Mutating a minibinder against a Bacteriovoracales transglycosylase SLT domain protein

A tryptophan on a loop, with a histidine and an arginine just before it in the chain, was the most distinctive residue of this site. The target was a transglycosylase SLT domain protein from Bacteriovoracales, and the starting design was a 64-residue minibinder that met it with two helices and the loop between them.

Target sequence: MLQTIILFLFLFMNTSYANENYEDNQDDLLGITDKLFSSGGTRGRCNNFIDKEGNYGEWGEFVVERLQEEGIDSLFYQNDLLAMTSVCKRWPEFNQNEKEHYWVWIIASMAWDESKCGEHRWMDHNGLVGLLQMEKDVADRKWRGENCRLEDLLDHRNNIRCSFDILAELLKGKDGLYKSNGLLYQNPNSYWEKFRRVGGGTIGARMRTYTPCDTIESNN

Starting binder: MTVEEKIAKVEKQIAEASAENRKVALEYIKNGGNLTPEIKAKAKFYEEELDRLDDELFALEDQL

Predicted starting complex, target first:
């Protein structure tokens, strides 16, 4: 009861501050994205991940199920995971539910940038398919996961699973297939171009507007 | 029409265009990942349609 009240008040306080500079001229350049995340949730088809009240939709529940699968959870929940501590100082203080909520927020942010959360979106060059725009070469080059076949990637579950396999390899840093720096954002070896960018990507702004990362006070 | 009724109409249009775009993607995959002029034209049409509908949807949602 006390922990619930403290968490609830924390969310209210941070939401109030997040809206004050929303009408700046730069908001027009960032467009719909700032509105999606400055209100503490996603909207449109992205509500399938997290709605504007912060509650999971069907796709968000599936992301949580994926995170909890044996073999995935040990990597994505680590307190010292550089990919997360580099963008959220409170990451090591998050309990499992809070860590999961932030991962769902991040996946939703990626899906917005890649497809506007459109499960059946695709591009005609390089064969980019589905929510996270998985390319044909992923399926043809036998990247990890049996669910990365191109025809399977039009299904949000398979697209997300395949994307998690790639994300796991990036998070392993130099020990993964990508030989990456282990960062999530500003990783020049990232599969997703929008994570390679310095200073200009909307995904970095979304990750920084995840309200629970802004508090200094630690709760249980 | 209310804003909510306009939103529901646009959401239906998005669902219909998305289903057609899925068929084009499956055609592309069945063709071994080769873009014919017909597949490319269909892909461009539905991607532009979905972009337009997504912009309309978010403009309507901003009115709520």
């Amino acid at each position: 009861m006390l922990q619930t009240i403290i968490l609830f008040l924390f969310l209210f306080m941070n939401t109030s501050y997040a809206n004050e500079n929303y009408e700046d001229n730069q908001d027009d350049l960032l467009g719909i994205t700032d509105k999606l995340f400055s209100s503490g949730g996603t909207r449109g088809r992205c509500n399938n991940f997290i709605d504007k009240e912060g509650n999971y939709g069907e796709w968000g529940e599936f992301v949580v199920e994926r995170l909890q699968e044996e073999g995935i959870d040990s990597l994505f929940y680590q307190n010292d995971l550089l990919a997360m501590t580099s963008v959220c100082k409170r990451w090591p203080e998050f309990n499992q539910n809070e860590k999961e909520h932030y991962w769902v927020w991040i996946i939703a942010s990626m899906a917005w940038d890649e497809s506007k959360c459109g499960e059946h979106r695709w591009m005609d060059h390089n064969g980019l398919v589905g929510l996270l725009q998985m390319e044909k070469d992923v399926a043809d080059r036998k990247w990890r996961g049996e669910n990365c076949r191109l025809e399977d990637l039009l299904d949000h579950r398979n697209n997300i699973r395949c994307s998690f396999d790639i994300l796991a390899e990036l998070l392993k840093g130099k020990d993964g297939l990508y030989k990456s720096n282990g960062l999530l954002y500003q990783n020049p070896n990232s599969y997703w171009e929008k994570f390679r960018r310095v200073g200009g990507g909307t995904i970095g702004a979304r990750m920084r507007t995840y309200t629970p990362c802004d508090t200094i006070e630690s709760n249980n | 029409m209310t804003v909510e009724e306009k939103i529901a109409k646009v959401e239906k249009q998005i669902a219909e265009a998305s289903a057609e775009n899925r068929k084009v993607a499956l055609e592309y995959i069945k063709n071994g990942g080769n873009l014919t002029p017909e597949i490319k034209a269909k892909a461009k049409f539905y991607e532009e349609e979905l972009d337009r509908l997504d912009d309309e949807l978010f403009a309507l949602e901003d009115q709520l």

All structures and effects on binding here were computational predictions, not measurements. Each variant was made from the best design up to that point, called the baseline, and compared with it. Mutations always refer to the binder.

1. G32Q put a glutamine into the binder's loop, where the glycine had only grazed target K136. The binder with G32Q was predicted to be a comparable hit to the baseline, and the mutation was not kept. The glutamine also just brushed K136, so its amide probably found nothing useful to do.

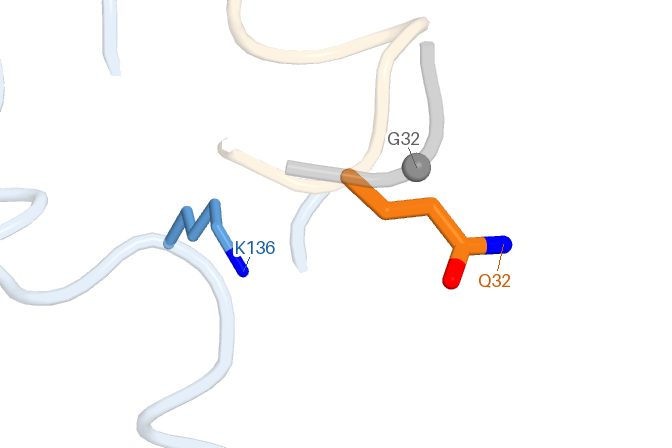
G32Q beside target K136, with the old residue in gray, the new one in orange and the target in blue. Each close-up shows one of several predicted models, with close polar atoms joined by dashes; the text goes by what most predictions agree on, which may be fewer bonds.

2. S18H, R22N and Y28W changed helix 1 together. Binder S18 had hydrogen bonded to target H120, R22 had leaned on that same histidine, and Y28 had rested against target W122 and G127. Of the two designs, the better predicted binder was the baseline, which stayed. The variant could not be placed reliably on the target. Larger rings at 18 and 28 may have crowded the site, or the long, charged side chain at 22 may have been missed, but these effects could not be separated.

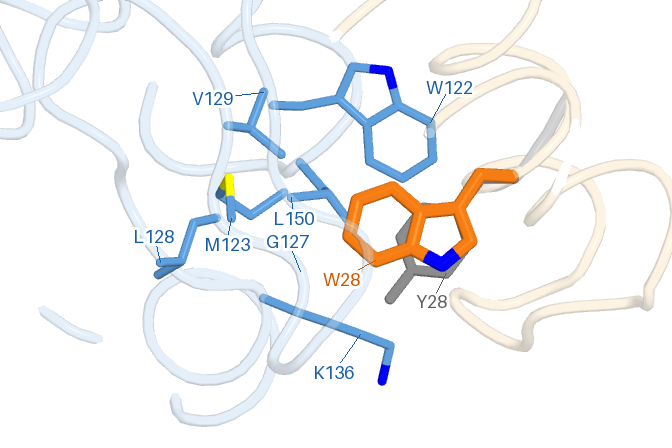
Y28W overlaid on the earlier design's pose, with target residues including W122, G127, V129 and L150.

3. R22P, A43E and D51F involved both helices. Binder R22 had touched target H120, binder A43 had sat against target W122, and binder D51 had formed a salt bridge with target R121. With these mutations included, the binder was expected to underperform the baseline, so they were dropped. No dependable pose emerged. Each had a plausible cost: proline disrupts a helix, glutamate would put a charge against the tryptophan, and phenylalanine cannot form a salt bridge.

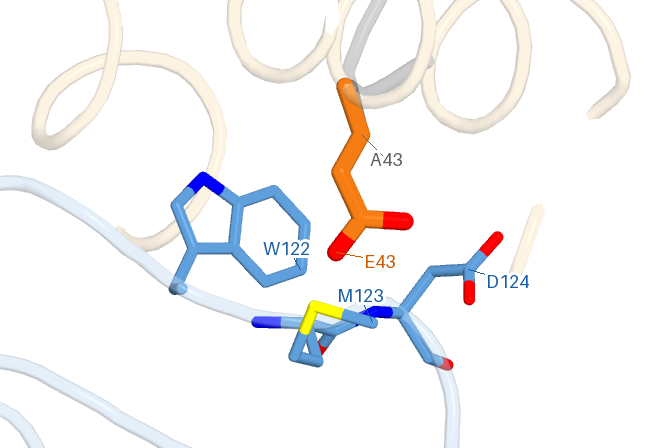
A43E overlaid on the earlier design's pose, near target W122, M123 and D124.

4. E20G, N21R and I29N all fell in helix 1. Binder E20 had made no consistent contact, N21 had hydrogen bonded to the backbone of target H120, and I29 had lain against target L150 and E151. The mutant was predicted to bind far less avidly than the baseline and was discarded. Its placement was too uncertain to read contacts from. Glycine may have loosened the helix, arginine may have been repelled by target R121, and asparagine would have been a poor partner for a leucine.

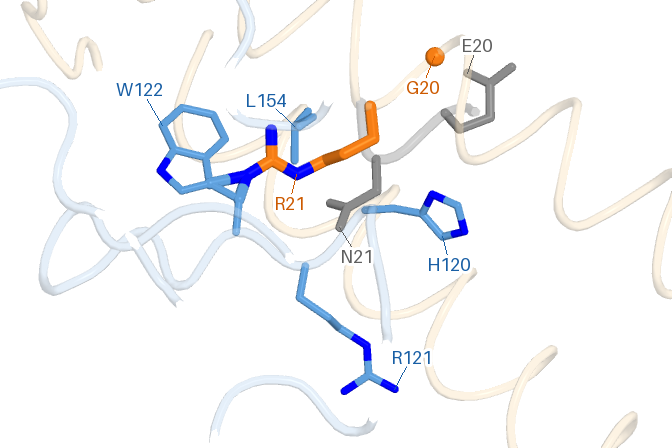
N21R and E20G, with target H120, R121, W122 and L154.

5. R22M, on its own, replaced the helix 1 arginine that lay against target H120. Benchmarked against the baseline, the variant ranked lower for predicted binding, and the arginine stayed. The modelled complex no longer had a trustworthy arrangement. Methionine keeps much of arginine's reach but has no charge, which suggested that a long, greasy side chain was not enough here.

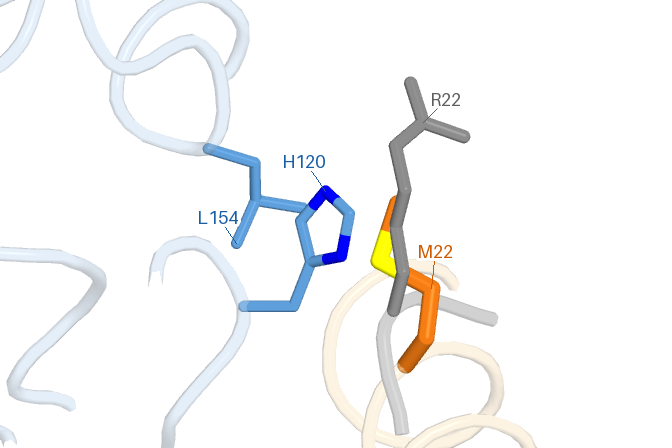
R22M with target H120 and L154.

6. A43G removed the helix 2 methyl group that had pressed against target W122. The binder with A43G was a far stronger predicted hit and became the baseline. The glycine only skimmed target M123 and H125, but the binder as a whole shifted. Binder S18 and N21 gave up their hydrogen bonds to target H120, with S18 now bonding to target W122 and the backbone of E119, and N21 to the backbone of W122. Binder I14 left target R45. Glycine usually costs a helix some stability, so the likely benefit was room for the binder to settle differently around the tryptophan's loop.

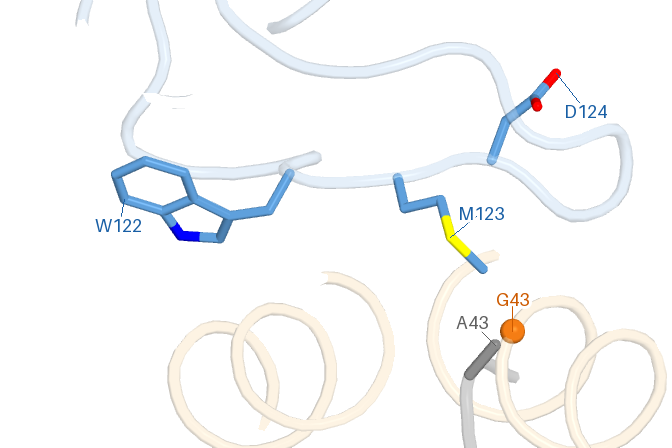
A43G with target W122, M123 and D124.

7. E11L, L35I and L64I came as a set. Binder E11 in helix 1 had grazed target G41, L35 in the loop had rested on target N126, and L64 at the C-terminus had no lasting contact. Between this variant and the baseline, the better predicted binder was by far the baseline, which was retained. Neither L11 nor I64 engaged the target steadily, while I35 met target W122. The pose moved, bringing binder R22 onto target H120 and binder V24 and Y28 onto W122, but breaking hydrogen bonds from S18 and N21 to that target loop. That trade may explain the drop, though no single mutation could be blamed.

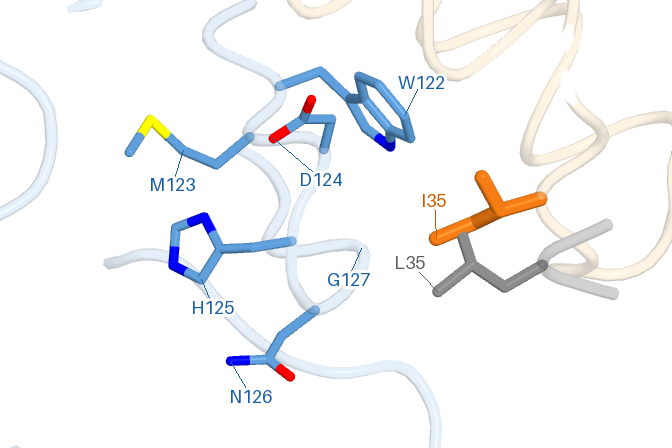
L35I with the target stretch from W122 to G127.

8. R22K exchanged one positive side chain for another in helix 1, where the arginine now rested against target W122. With R22K included, the binder was expected to track the baseline closely, and the baseline was left unchanged. Lysine lay against W122 as arginine had. Taken with the methionine result, this suggested that a long, positive side chain mattered more than arginine's particular headgroup.

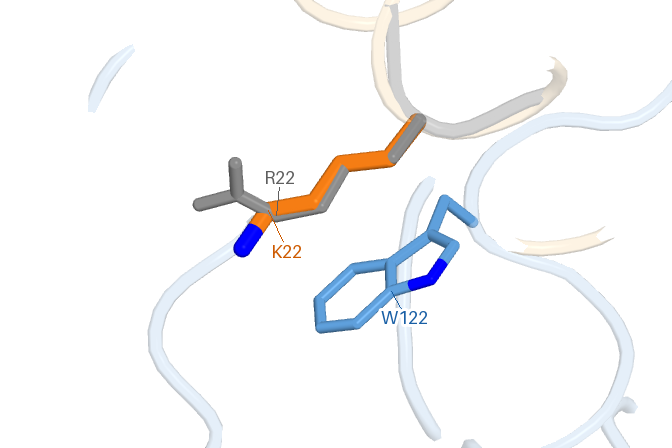
R22K with target W122.

9. N21L, R22K and I29V were combined in helix 1. Binder N21 had hydrogen bonded to the backbone of target W122 and M123, R22 had contacted W122, and I29 had covered target L150, E151 and L154. The mutant was predicted to bind more avidly than the baseline, and all three mutations were carried forward. In a shifted pose, L21 nestled against target H120, R121 and W122, K22 lay on H120, and V29 kept the isoleucine's partners. Binder V24 reached W122 and the backbone of binder G33 bonded to target K136, while S18 lost its hydrogen bonds to E119 and W122. Nonpolar packing by the leucine may have outweighed the lost polar contacts, but N21L was never tested alone.

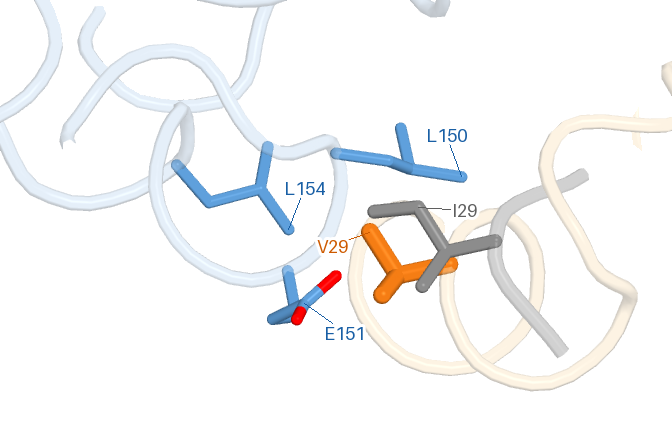
I29V with target L150, E151 and L154.

10. G43S, D54F and D62N altered helix 2. Binder G43 had lightly touched target W122, while D54 and D62 had formed salt bridges with target R45 and R43, respectively. Set against the baseline, the variant ranked far lower for predicted binding and was dropped. The serine pressed on W122, F54 merely brushed target T42 and R45, and N62 had no stable partner. Binder V24 and E47 also lost contacts with W122, and binder F58 left target L36. Removing acids that faced arginines was a likely cost, and refilling the space at binder position 43 may have added to it.

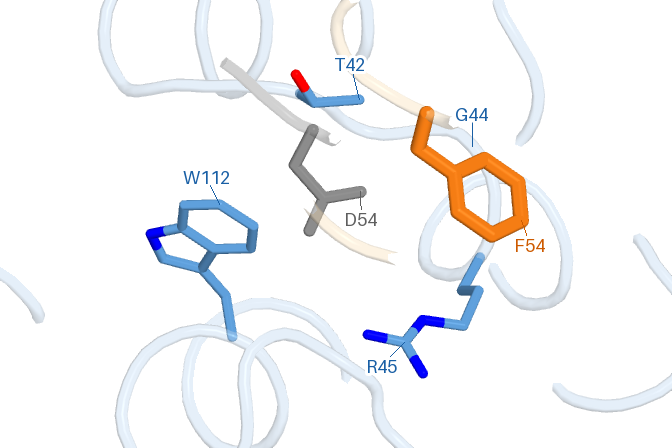
D54F with target T42, G44, R45 and W112.

11. K22S shortened the helix 1 lysine that lay along target H120. The binder with K22S was predicted to be a much weaker hit than the baseline, so lysine stayed. Serine still touched H120 and even hydrogen bonded to it, but the pose changed, and binder F58 on the other helix lost its hold on target L36 and R43. The long, charged side chain may have helped set the angle of the whole binder, something a local hydrogen bond apparently could not replace.

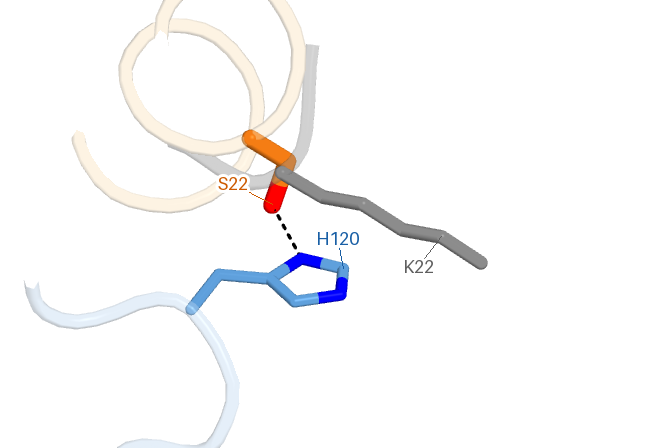
K22S with target H120.

12. A25F put an aromatic ring in helix 1, where alanine had been tucked against target H120, W122 and L154. Of the two, the baseline was the better predicted binder, and alanine was kept. The phenylalanine touched target W122, V129, L150 and L154, but not H120. As the binder shifted, it gained some contacts, including a hydrogen bond from S18 to target H120, while V29 came off target L154 and F58 off target L36. The ring probably displaced a helix that the small alanine had allowed to sit close.

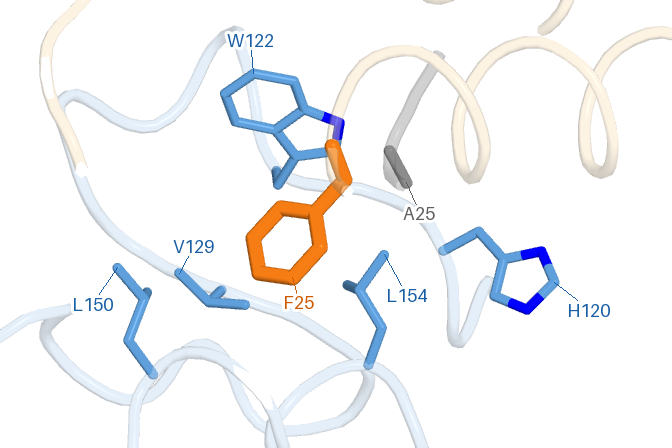
A25F with target H120, W122, V129, L150 and L154.

13. D54A removed the helix 2 carboxylate that had paired with target R45. As long as D54A was included, the binder was expected to fall far short of the baseline, so it was not adopted. Alanine made no persistent contact with the target. Because this mutation came alone, it pointed to the salt bridge as an important anchor, in keeping with the earlier variant containing D54F.

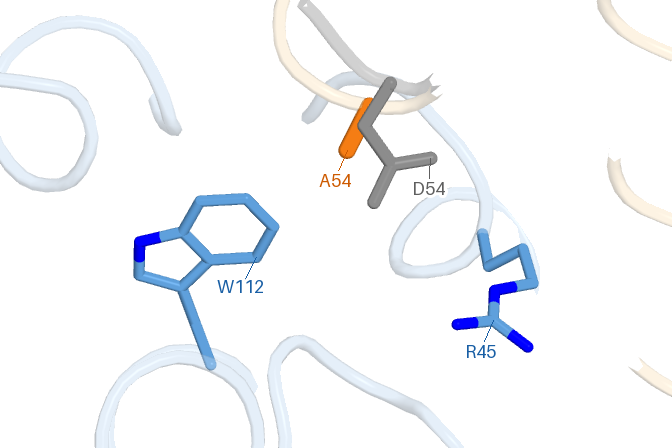
D54A with target R45 and W112.

14. L35N placed an amide in the binder's loop, where leucine had been resting against target W122. The mutant was predicted to bind more avidly than the baseline and replaced it. N35 hydrogen bonded to W122, lay against target D124 and bonded to that aspartate through its own backbone. Binder Y28 also gained packing and a hydrogen bond with D124, and binder N34 bonded to target K136, although binder E47 lost its bond to the W122 backbone. Asparagine is close to leucine in size but can donate and accept hydrogen bonds, which probably suited this polar edge of the site.

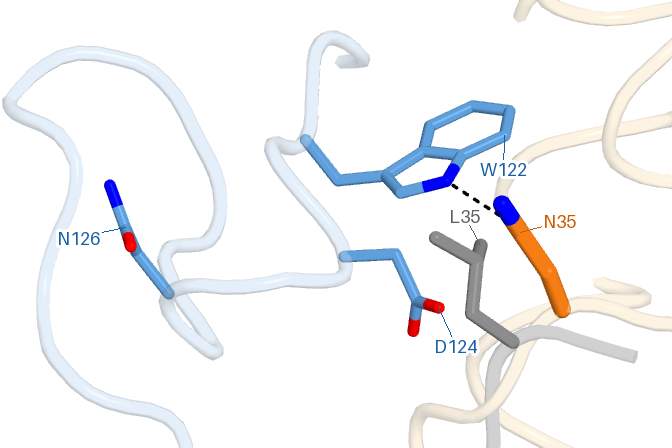
L35N with target W122, D124 and N126.

15. G33V, G43I and D51Y added bulk to the loop and helix 2. The backbone of binder G33 had bonded to target K136, binder G43 had just reached target W122, and D51 had formed salt bridges with target K116 and R121. Benchmarked against the baseline, the variant ranked far lower for predicted binding and was rejected. It had no reliable pose, so contacts could not explain the result. Valine may have strained the loop, isoleucine may have crowded the tryptophan, and tyrosine would have given up the charge pairing.

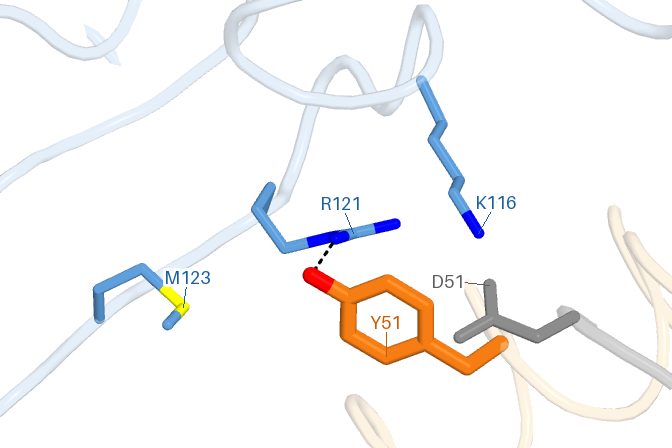
D51Y with target K116, R121 and M123.

The best design overall was variant 14, which carried N21L, R22K, I29V, L35N and A43G. It ranked far above the starting design for predicted binding, and its interface was modelled with confidence.

Final binder: MTVEEKIAKVEKQIAEASAELKKVALEYVKNGGNNTPEIKAKGKFYEEELDRLDDELFALEDQL

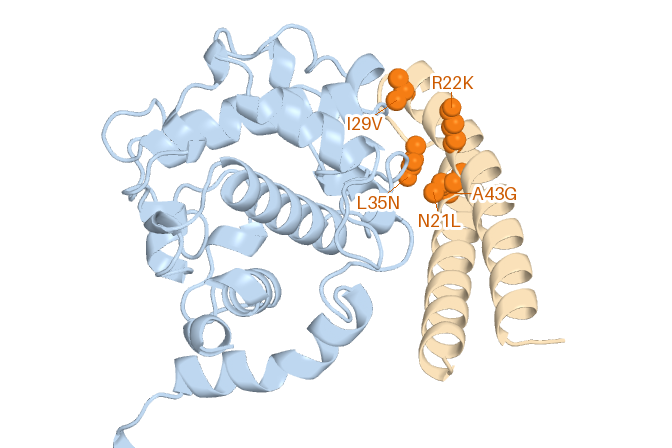
The whole final complex, with the target in pale blue, the binder in pale orange and the side chains that differ from the start as orange spheres.

The predictions favored a binder that met target H120, W122 and the nearby L150 and L154 with a largely nonpolar face of helix 1, made of L21, V24, A25, Y28 and V29. Size mattered around the tryptophan: alanine was preferred to phenylalanine at binder position 25, and glycine to alanine at 43. Position 22 did best with lysine or arginine. In the binder's loop, the predictions favored hydrogen bonding, with N35 engaging target W122 and D124, and G33 and N34 reaching target K136.

Along helix 2, the favored design set acids against the target's basic residues: binder D51 with target K116 and R121, D54 with target R45, E61 with target R43 and K52, and D62 with target R43. Binder F58 lay against target R43 and W112. Among those acids, the evidence was firmest for D54, the only one mutated alone. The changes to avoid, as far as the predictions went, were removing that acid, putting a neutral side chain at 22, and adding bulk at binder positions 25 or 43.